Scientist: The target is a response regulator from Pseudomonadota, possibly a single domain of it: MRKVLCIEDDHDTAQEIASELRRVGFVVECADDGLRGLELALAGGFDAITLDRMLAGLDGLQVITRLRAAGVQTPVLMISALTDVDDRIRGLRAGGDDYLVKPFVSEEMATRIHVLLRRHID

The starting binder is a nanobody, numbered sequentially along its chain: QVQLVESGGGLVQAGDSLRLSCAASGRDVEFVSLGWFRQAPGKERERVASIFTRVDLIDYADSVKGRFTISRDNAKRTLYLQMNTLKPEDTAVYYCAAKSRGGSEYWGQGTQVTVSS

The predicted pose of the binder on its target:
């Protein structure tokens, strides 16, 4: 059974993501801030991560940058309300594997996670 | 097994300094984070300071920034918390915690710090 880490500080958005991923067969653990999310991702055990770009404290770019610097290659779907092309490029350059803009359709988010898992090298 | 043992707590006056130590013993496992937490009577446990060892990141709670310093000595397998300019609000049981690769968490038994006016 595949496990996803959801890093999102907005409770309603976290529940939307977690509910859809659970419905399609994932085990989901949520972290409501960037430091907790970073700790869990560094400890390992996740097949994919959804990572909100805008988190209080340690934001999503800081999380992904540190994960990649530590050699953690878990696939990451960046999620953000920011629509500008430069922010999307920054997220992907920092190590995000895909980018999804809010508001999103829950089924699309889940599909993007499945695509990342199919393409990820073991 | 890994055991964490805190020491260095005590009773001090406001404005004083105190240094806490946390010695790790047992299996030599890789930690991804090390930290100090505290819990005052009737309150929830809160994070005070953390080291994320693989990413060279240190983070402090806002209430202790500039006054407390977390550090470690890998040769002694010891984590430290230097607490300067102590306030009565810092009164709590202080716990050492570590998380290993693979997700195991380890907690010490705690050491009491009491700061009188």
């Amino acid at each position: 059974m595949r496990k996803v880490l959801c890093i999102e500080d907005d409770h309603d958005t976290a529940q939307e993501i977690a509910s859809e991923l659970r419905r399609v067969g994932f085990v989901v653990e949520c972290a409501d801030d960037g430091l907790r999310g970073l700790e869990l991702a560094l400890a390992g055990g996740f097949d994919a991560i959804t990572l909100d770009r805008m988190l209080a404290g340690l934001d999503g770019l800081q999380v992904i940058t540190r994960l990649r610097a530590a050699g953690v290659q878990t696939p990451v779907l960046m999620i953000s309300a920011l629509t500008d092309v430069d922010d999307r490029i920054r997220g992907l350059r920092a190590g995000g594997d895909d980018y999804l803009v809010k508001p999103f359709v829950s089924e699309e988010m889940a599909t993007r996670i499945h695509v990342l898992l199919r393409r990820h090298i073991d | 097994q890994v055991q964490l043992v805190e020491s260095g707590g005590g009773l001090v006056q406001a404005g004083d300094s105190l240094r806490l130590s946390c010695a790790a013993s047992g299996r030599d496992v890789e930690f991804v984070s090390l930290g100090w937490f505290r819990q005052a009577p009737g309150k929830e446990r809160e994070r005070v300071a953390s080291i994320f060892t693989r990413v060279d990141l240190i983070d402090y709670a806002d209430s202790v920034k500039g006054r407390f310093t977390i550090s470690r000595d890998n040769a002694k397998r010891t984590l430290y918390l230097q607490m300067n300019t102590l306030k009565p609000e810092d009164t709590a049981v202080y716990y050492c915690a570590a998380k290993s690769r693979g997700g195991s968490e380890y907690w010490g038994q705690g050491t009491q710090v009491t700061v009188s006016s």

All structures and effects on binding here are a model's predictions, with no experiment behind them.

Scientist: The first trial is S33Y+R54N. The binder's S33, in CDR1, hydrogen-bonds to target E39, while R54, in CDR2, hydrogen-bonds to the backbone of target L42 and A70. Is the variant predicted to be affinity-enhancing, affinity-reducing or neutral?

Colleague: Strongly affinity-reducing, and the model cannot place it reliably. Tyrosine may crowd E39, and asparagine may fall short of the backbone, but their effects cannot be separated.

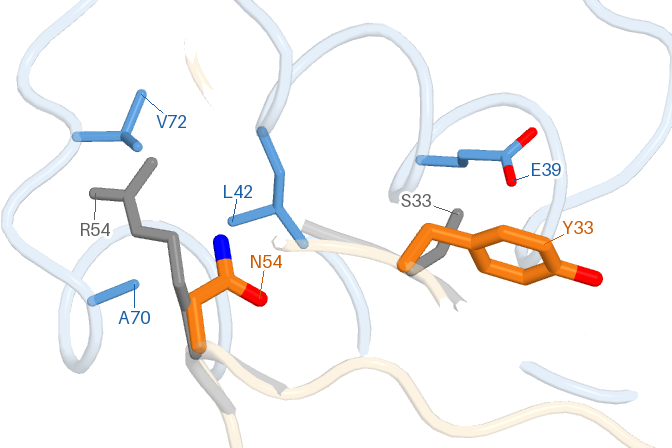
S33Y+R54N on the earlier pose near target E39, L42 and A70, with old side chains gray, new ones orange and target residues blue. Throughout, dashed lines are the polar contacts of just the one model drawn; a bond that most other predictions lack is treated as absent in the text.

Scientist: The binder's R101, in CDR3, only grazes target A43. So if I introduce R101Q, does predicted binding go down?

Colleague: No, it holds steady. Glutamine's amide hydrogen-bonds to the backbone of target L42 and A43, yet brings no clear gain, perhaps because water serves those groups equally well. R101 stays.

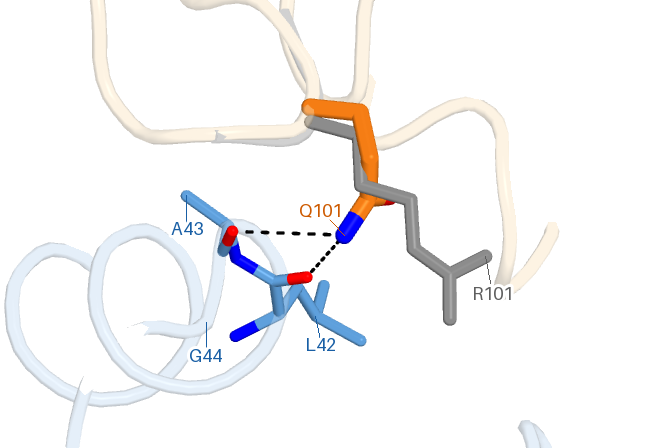
R101Q beside target L42, A43 and G44.

Scientist: Next door, the binder's G102 makes a backbone-to-backbone hydrogen bond with target A43. How does G102Q alter the modelled interaction?

Colleague: It is greatly diminished, with no dependable pose left. Glycine allows close approach and unusual backbone angles, so adding a side chain may make this loop harder to seat.

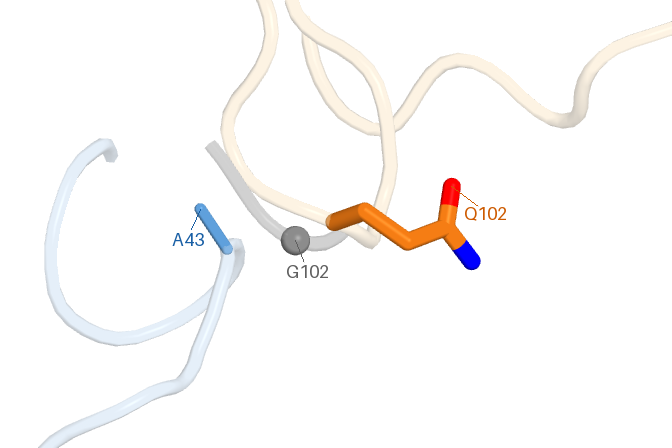
G102Q beside target A43.

Scientist: The binder's F52, in CDR2, rests against target L35 and E39. True or false: compared with the best design so far, F52R changes predicted binding very little.

Colleague: False; it deteriorates sharply, and the binder's placement becomes uncertain. Arginine might seem a partner for E39, but it probably loses the ring's broad nonpolar contact and puts a charge among the target's leucines.

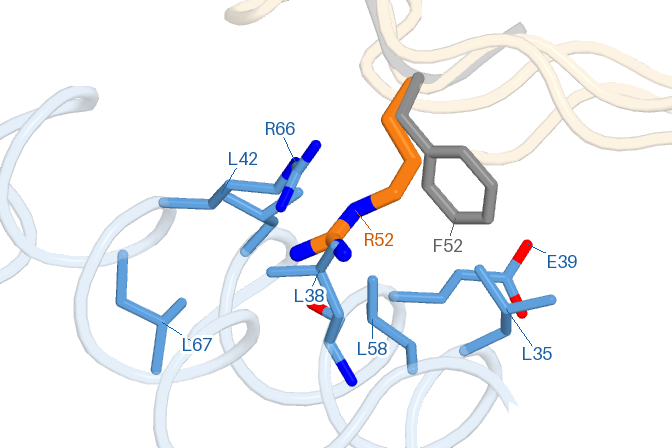
F52R on the earlier pose, near target L35, L38, E39 and L42.

Scientist: Would F52L+G102T make the binder better? It replaces both the ring against target L35 and E39 and the glycine bonded to target A43.

Colleague: Probably not; it looks far worse, with no trustworthy predicted complex. Leucine is hydrophobic but covers less surface, and branched threonine restricts the backbone. Either could be responsible.

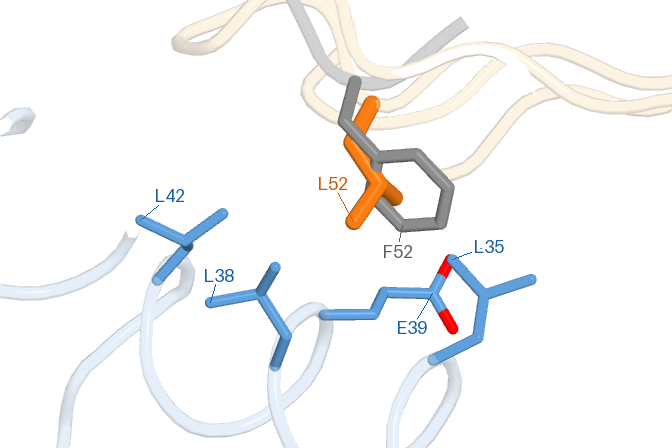
The F52L replacement near target L35, L38, E39 and L42.

Scientist: In the binder, V32 of CDR1 contacts target L42 and A43, and L57 of CDR2 contacts target R66. How would you classify the predicted effect of V32F+L57F on affinity?

Colleague: Heavily reducing; the model finds no convincing arrangement. Two larger side chains arrive together and one may not fit, but this trial cannot say which.

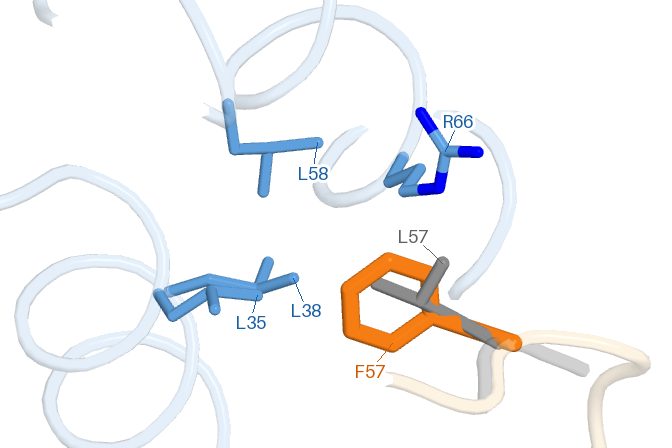
The L57F replacement on the earlier pose, near target L35, L38, L58 and R66.

Scientist: The binder's D59, at the end of CDR2, lies against target L35. If I introduce D59T, does computed binding drop?

Colleague: No, it goes up. Threonine keeps that contact, and the binder's framework residue R47 now meets L35 too. A neutral side chain with a methyl group probably suits a leucine neighbour better than a carboxylate, which prefers water. D59T is carried forward.

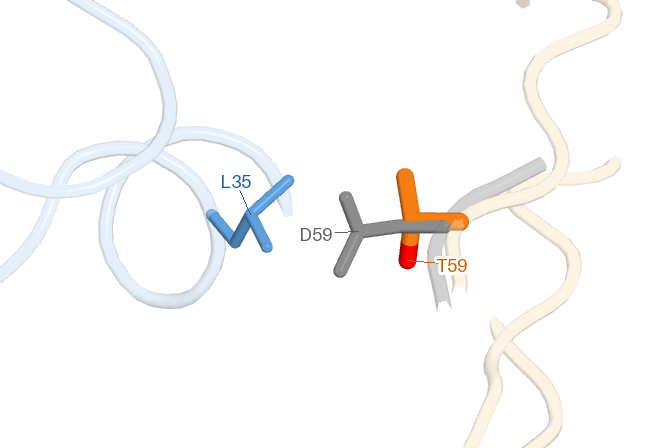
D59T beside target L35.

Scientist: In that design, the binder's F52 touches target L35, L38 and E39. What does F52V do to the predicted interaction?

Colleague: It weakens it severely, leaving the pose unresolved. Valine is nonpolar but probably too short to span those residues. Hydrophobicity alone seems insufficient here.

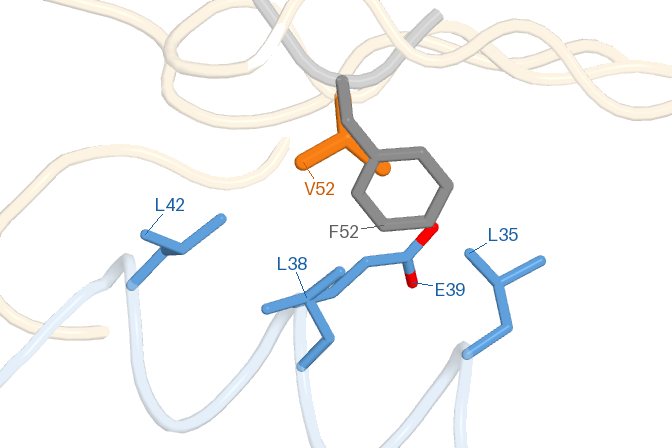
F52V near target L35, L38, E39 and L42.

Scientist: The binder's E105, in CDR3, forms a salt bridge with target R36 but sits near the like charge of target E39. True or false: E105H leaves predicted binding much the same.

Colleague: False; it falls steeply, and no reliable docking emerges. Mostly neutral histidine would ease the repulsion but give up the salt bridge, which apparently matters more.

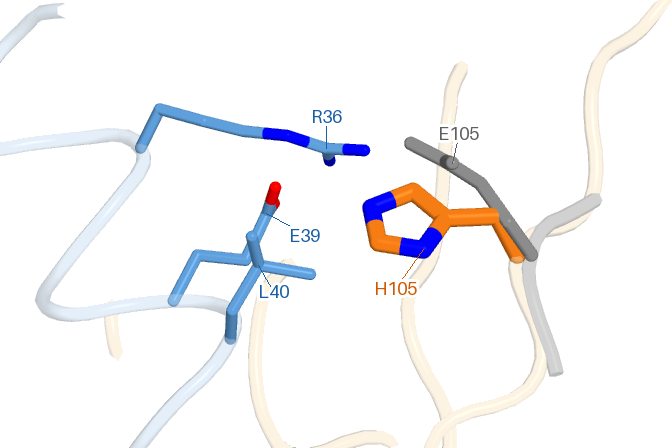
E105H on the earlier pose, near target R36, E39 and L40.

Scientist: The binder's S100, in CDR3, just brushes target A43. Would S100V improve the design?

Colleague: Probably, yes; predicted binding rises. Valine also scarcely reaches A43, so the contacts don't explain the gain. Its branching might steady the loop, though that is a guess. S100V joins D59T in the best design so far.

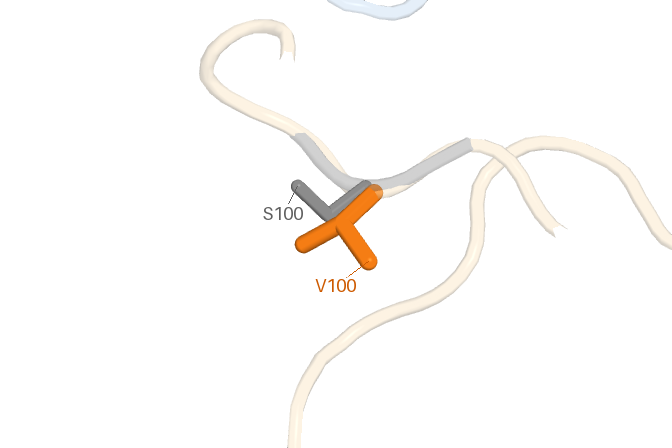
S100V, with no target residue close enough to be drawn.

Scientist: Now L57F+K99M. The binder's L57 touches target R66. Its K99, in CDR3, lies against target E39 and A43, close to the positive charge of target R36. Is the prediction enhancing, reducing or neutral?

Colleague: Affinity-enhancing. F57 reaches target L35, L38 and L58 as well as R66, while M99 keeps lysine's contacts without the repulsion. The binder's R47 also gains a salt bridge to E39, and its V55 meets target A70. Fuller hydrophobic coverage and charge relief could both contribute, and both replacements are kept. The earlier loss with V32F+L57F may therefore reflect V32F or the different background.

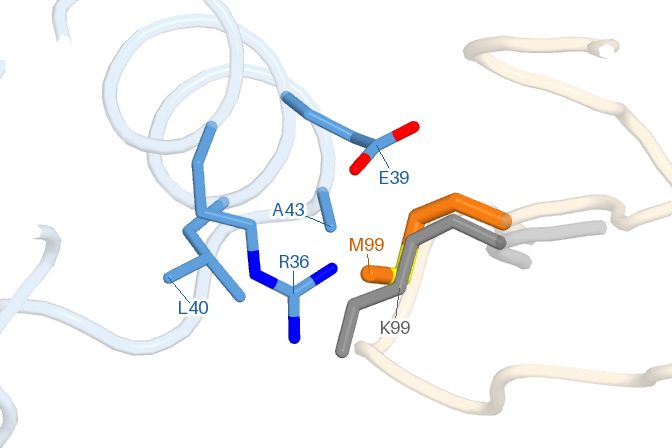
The K99M replacement among target R36, E39, L40 and A43.

Scientist: The binder's R54 now hydrogen-bonds to the backbone of target A70, and F57 covers target L35, L38, L58 and R66. If I introduce R54Y+F57S, does modelled binding go down?

Colleague: Yes, a long way. Y54 leans on target L42 and A70 without the hydrogen bond, and S57 hardly reaches L35. The binder's R47 loses L35 and its V55 loses A70, although its G103 gains a backbone bond to target A43. Uncovering the leucines is a plausible cause, but the replacement at 54 may share the blame.

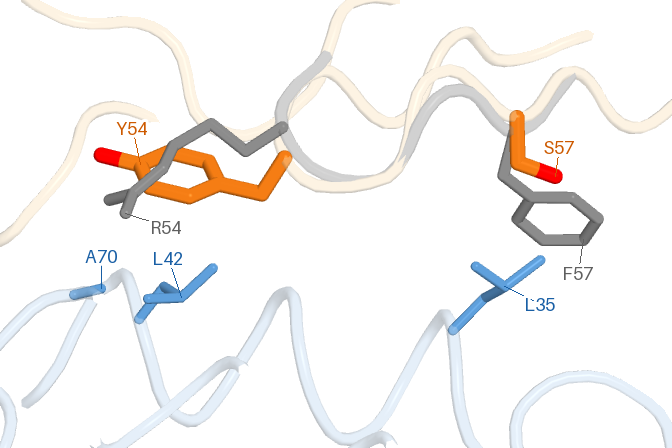
R54Y+F57S near target L35, L42 and A70, with the old binder laid onto the new pose.

Scientist: The binder's S33 both touches and hydrogen-bonds to target E39. How does S33L change the computed interaction?

Colleague: It is much diminished. Leucine still touches E39 but cannot donate a side-chain hydrogen bond. The likely cost is covering a carboxylate while removing its polar partner.

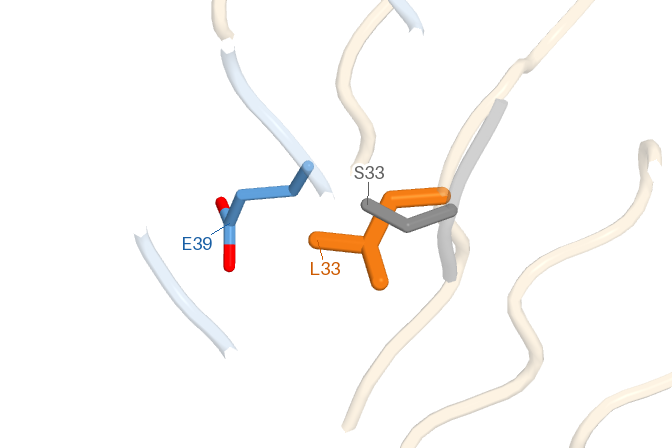
S33L beside target E39.

Scientist: The binder's R101 lightly touches target L42 and A43. True or false: compared with the best design so far, R101I makes little predicted difference.

Colleague: True. Isoleucine skims the same residues. With arginine, glutamine and isoleucine all faring alike, this side chain seems peripheral. R101 is retained.

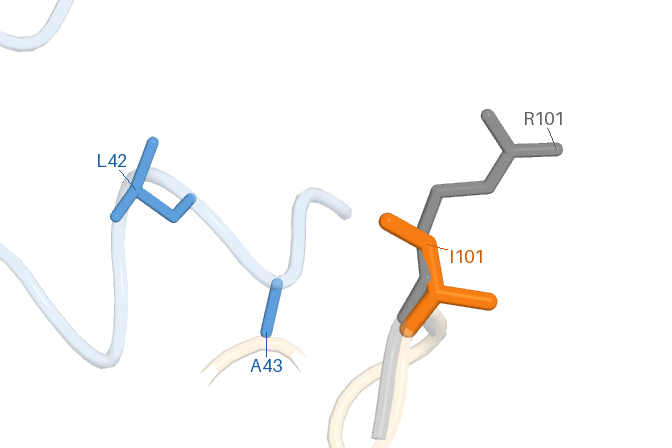
R101I beside target L42 and A43.

Scientist: The binder's G102 has its backbone bond to target A43, which the neighbouring G103 barely reaches. Would G102L+G103Y make a better binder?

Colleague: Probably not; the prediction looks worse. Yet L102 preserves the backbone bond, and Y103 hydrogen-bonds to target K3 and lies against target F46. Those contacts don't account for the loss. The bond evidently doesn't require glycine, but replacing both glycines may strain the loop.

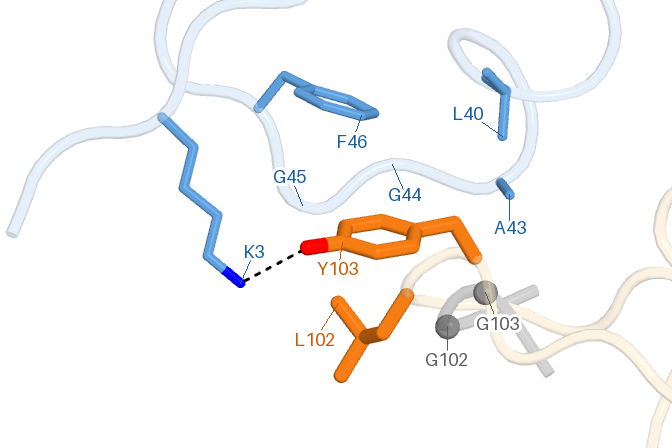
G102L+G103Y near target K3, A43 and F46.

Scientist: Take S33K+F57E, changing the binder's hydrogen-bond partner for target E39 and its ring against target L35, L38, L58 and R66. How do you classify the predicted affinity change?

Colleague: A large reduction, with the binder's position left in doubt. Pairing lysine with E39 and glutamate with R66 sounds attractive, but lysine may be too long, and glutamate would bring charge to the leucines. Neither effect is isolated.

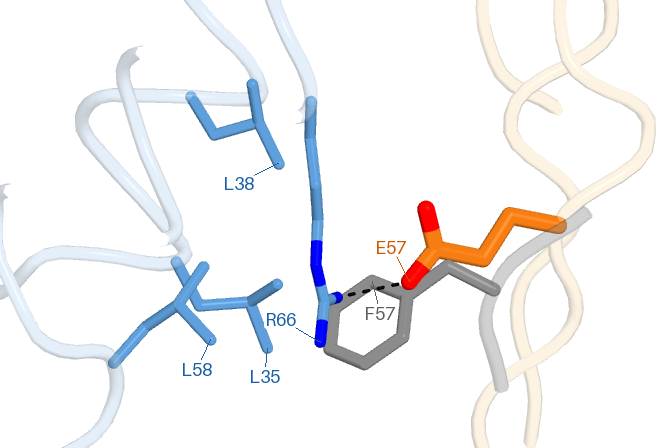
The F57E replacement near target L35, L38, L58 and R66.

Scientist: The binder's F52 sits on target L35, L38 and E39, and its R54 bonds to the backbone of target A70. With F52K+R54H, does expected binding fall?

Colleague: Yes, drastically, and the model settles on no credible pose. Lysine may repeat arginine's mismatch at 52, while histidine may lack the reach needed at 54.

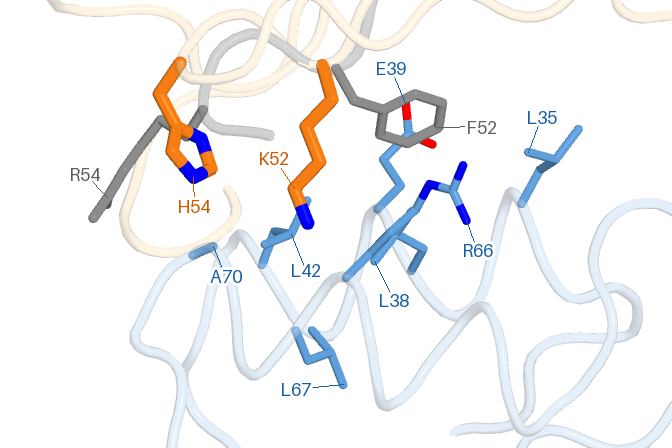
F52K+R54H on the earlier pose, near target L35, L38, E39 and A70.

Scientist: The binder's V32 contacts target L42 and A43, and F52 still spans target L35, L38 and E39. How does V32Y+F52V alter the predicted interaction?

Colleague: It is diminished. Y32 keeps valine's partners, but V52 holds only L38, which the binder's F57 loses. The binder's M99 gains target L40, and its E105 is no longer close to E39. Reduced leucine coverage probably outweighs those benefits. The loss is milder than with F52V alone, but the background has changed, so tyrosine cannot be credited.

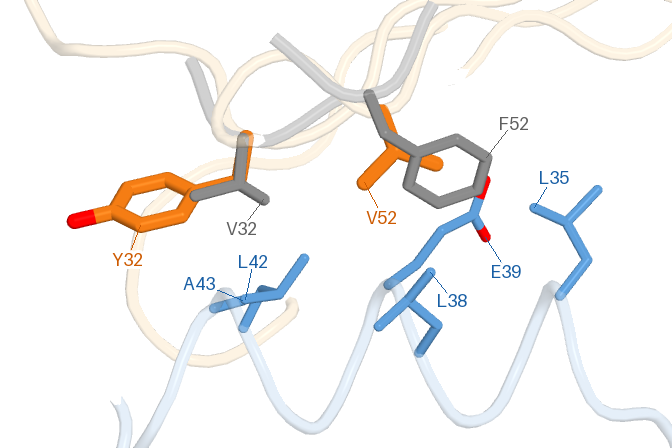
V32Y+F52V near target L35, L38, E39, L42 and A43.

Scientist: The binder's F57 lies across target L35, L38, L58 and R66. True or false: F57K hardly changes modelled binding.

Colleague: False; it deteriorates badly, and the docking becomes unreliable. Lysine removes the flat hydrophobic face and brings a positive charge near R66, both probably unwelcome.

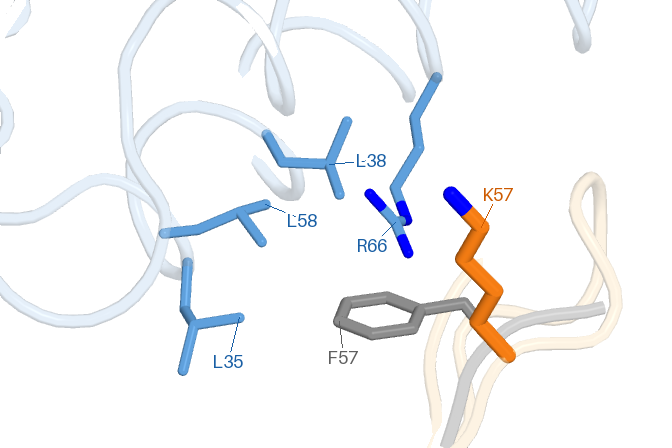
F57K on the earlier pose, near target L35, L38, L58 and R66.

Scientist: Which design is best overall, and what does this target want?

Colleague: The one carrying L57F+D59T+K99M+S100V, predicted to bind far better than the start, with a confidently modelled interface: QVQLVESGGGLVQAGDSLRLSCAASGRDVEFVSLGWFRQAPGKERERVASIFTRVDFITYADSVKGRFTISRDNAKRTLYLQMNTLKPEDTAVYYCAAMVRGGSEYWGQGTQVTVSS

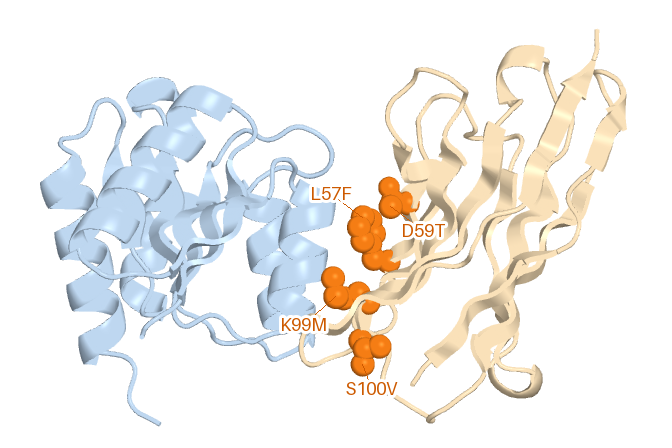
The whole final complex, with the target pale blue, the binder pale orange and side chains that differ from the start as orange spheres.

Colleague: The predictions favor broad hydrophobic cover over the target's largely helical patch of L35, L38, L42 and L58. Phenylalanines at binder positions 52 and 57 provide much of it, supported by V32, V55 and neutral T59. The target's charges call for well-placed partners: binder S33 and R47 for E39, and binder E105 for R36, with uncharged methionine nearby at 99. Binder R54 and G102 secure the target's backbone at A70 and A43, although R54 was never changed alone. Valine is favored at binder position 100 for unclear reasons, and 101 is tolerant.

The predictions argue against small or charged side chains at binder positions 52 and 57, bulky ones at 33, giving up the acid at 105, and replacing the glycine at 102.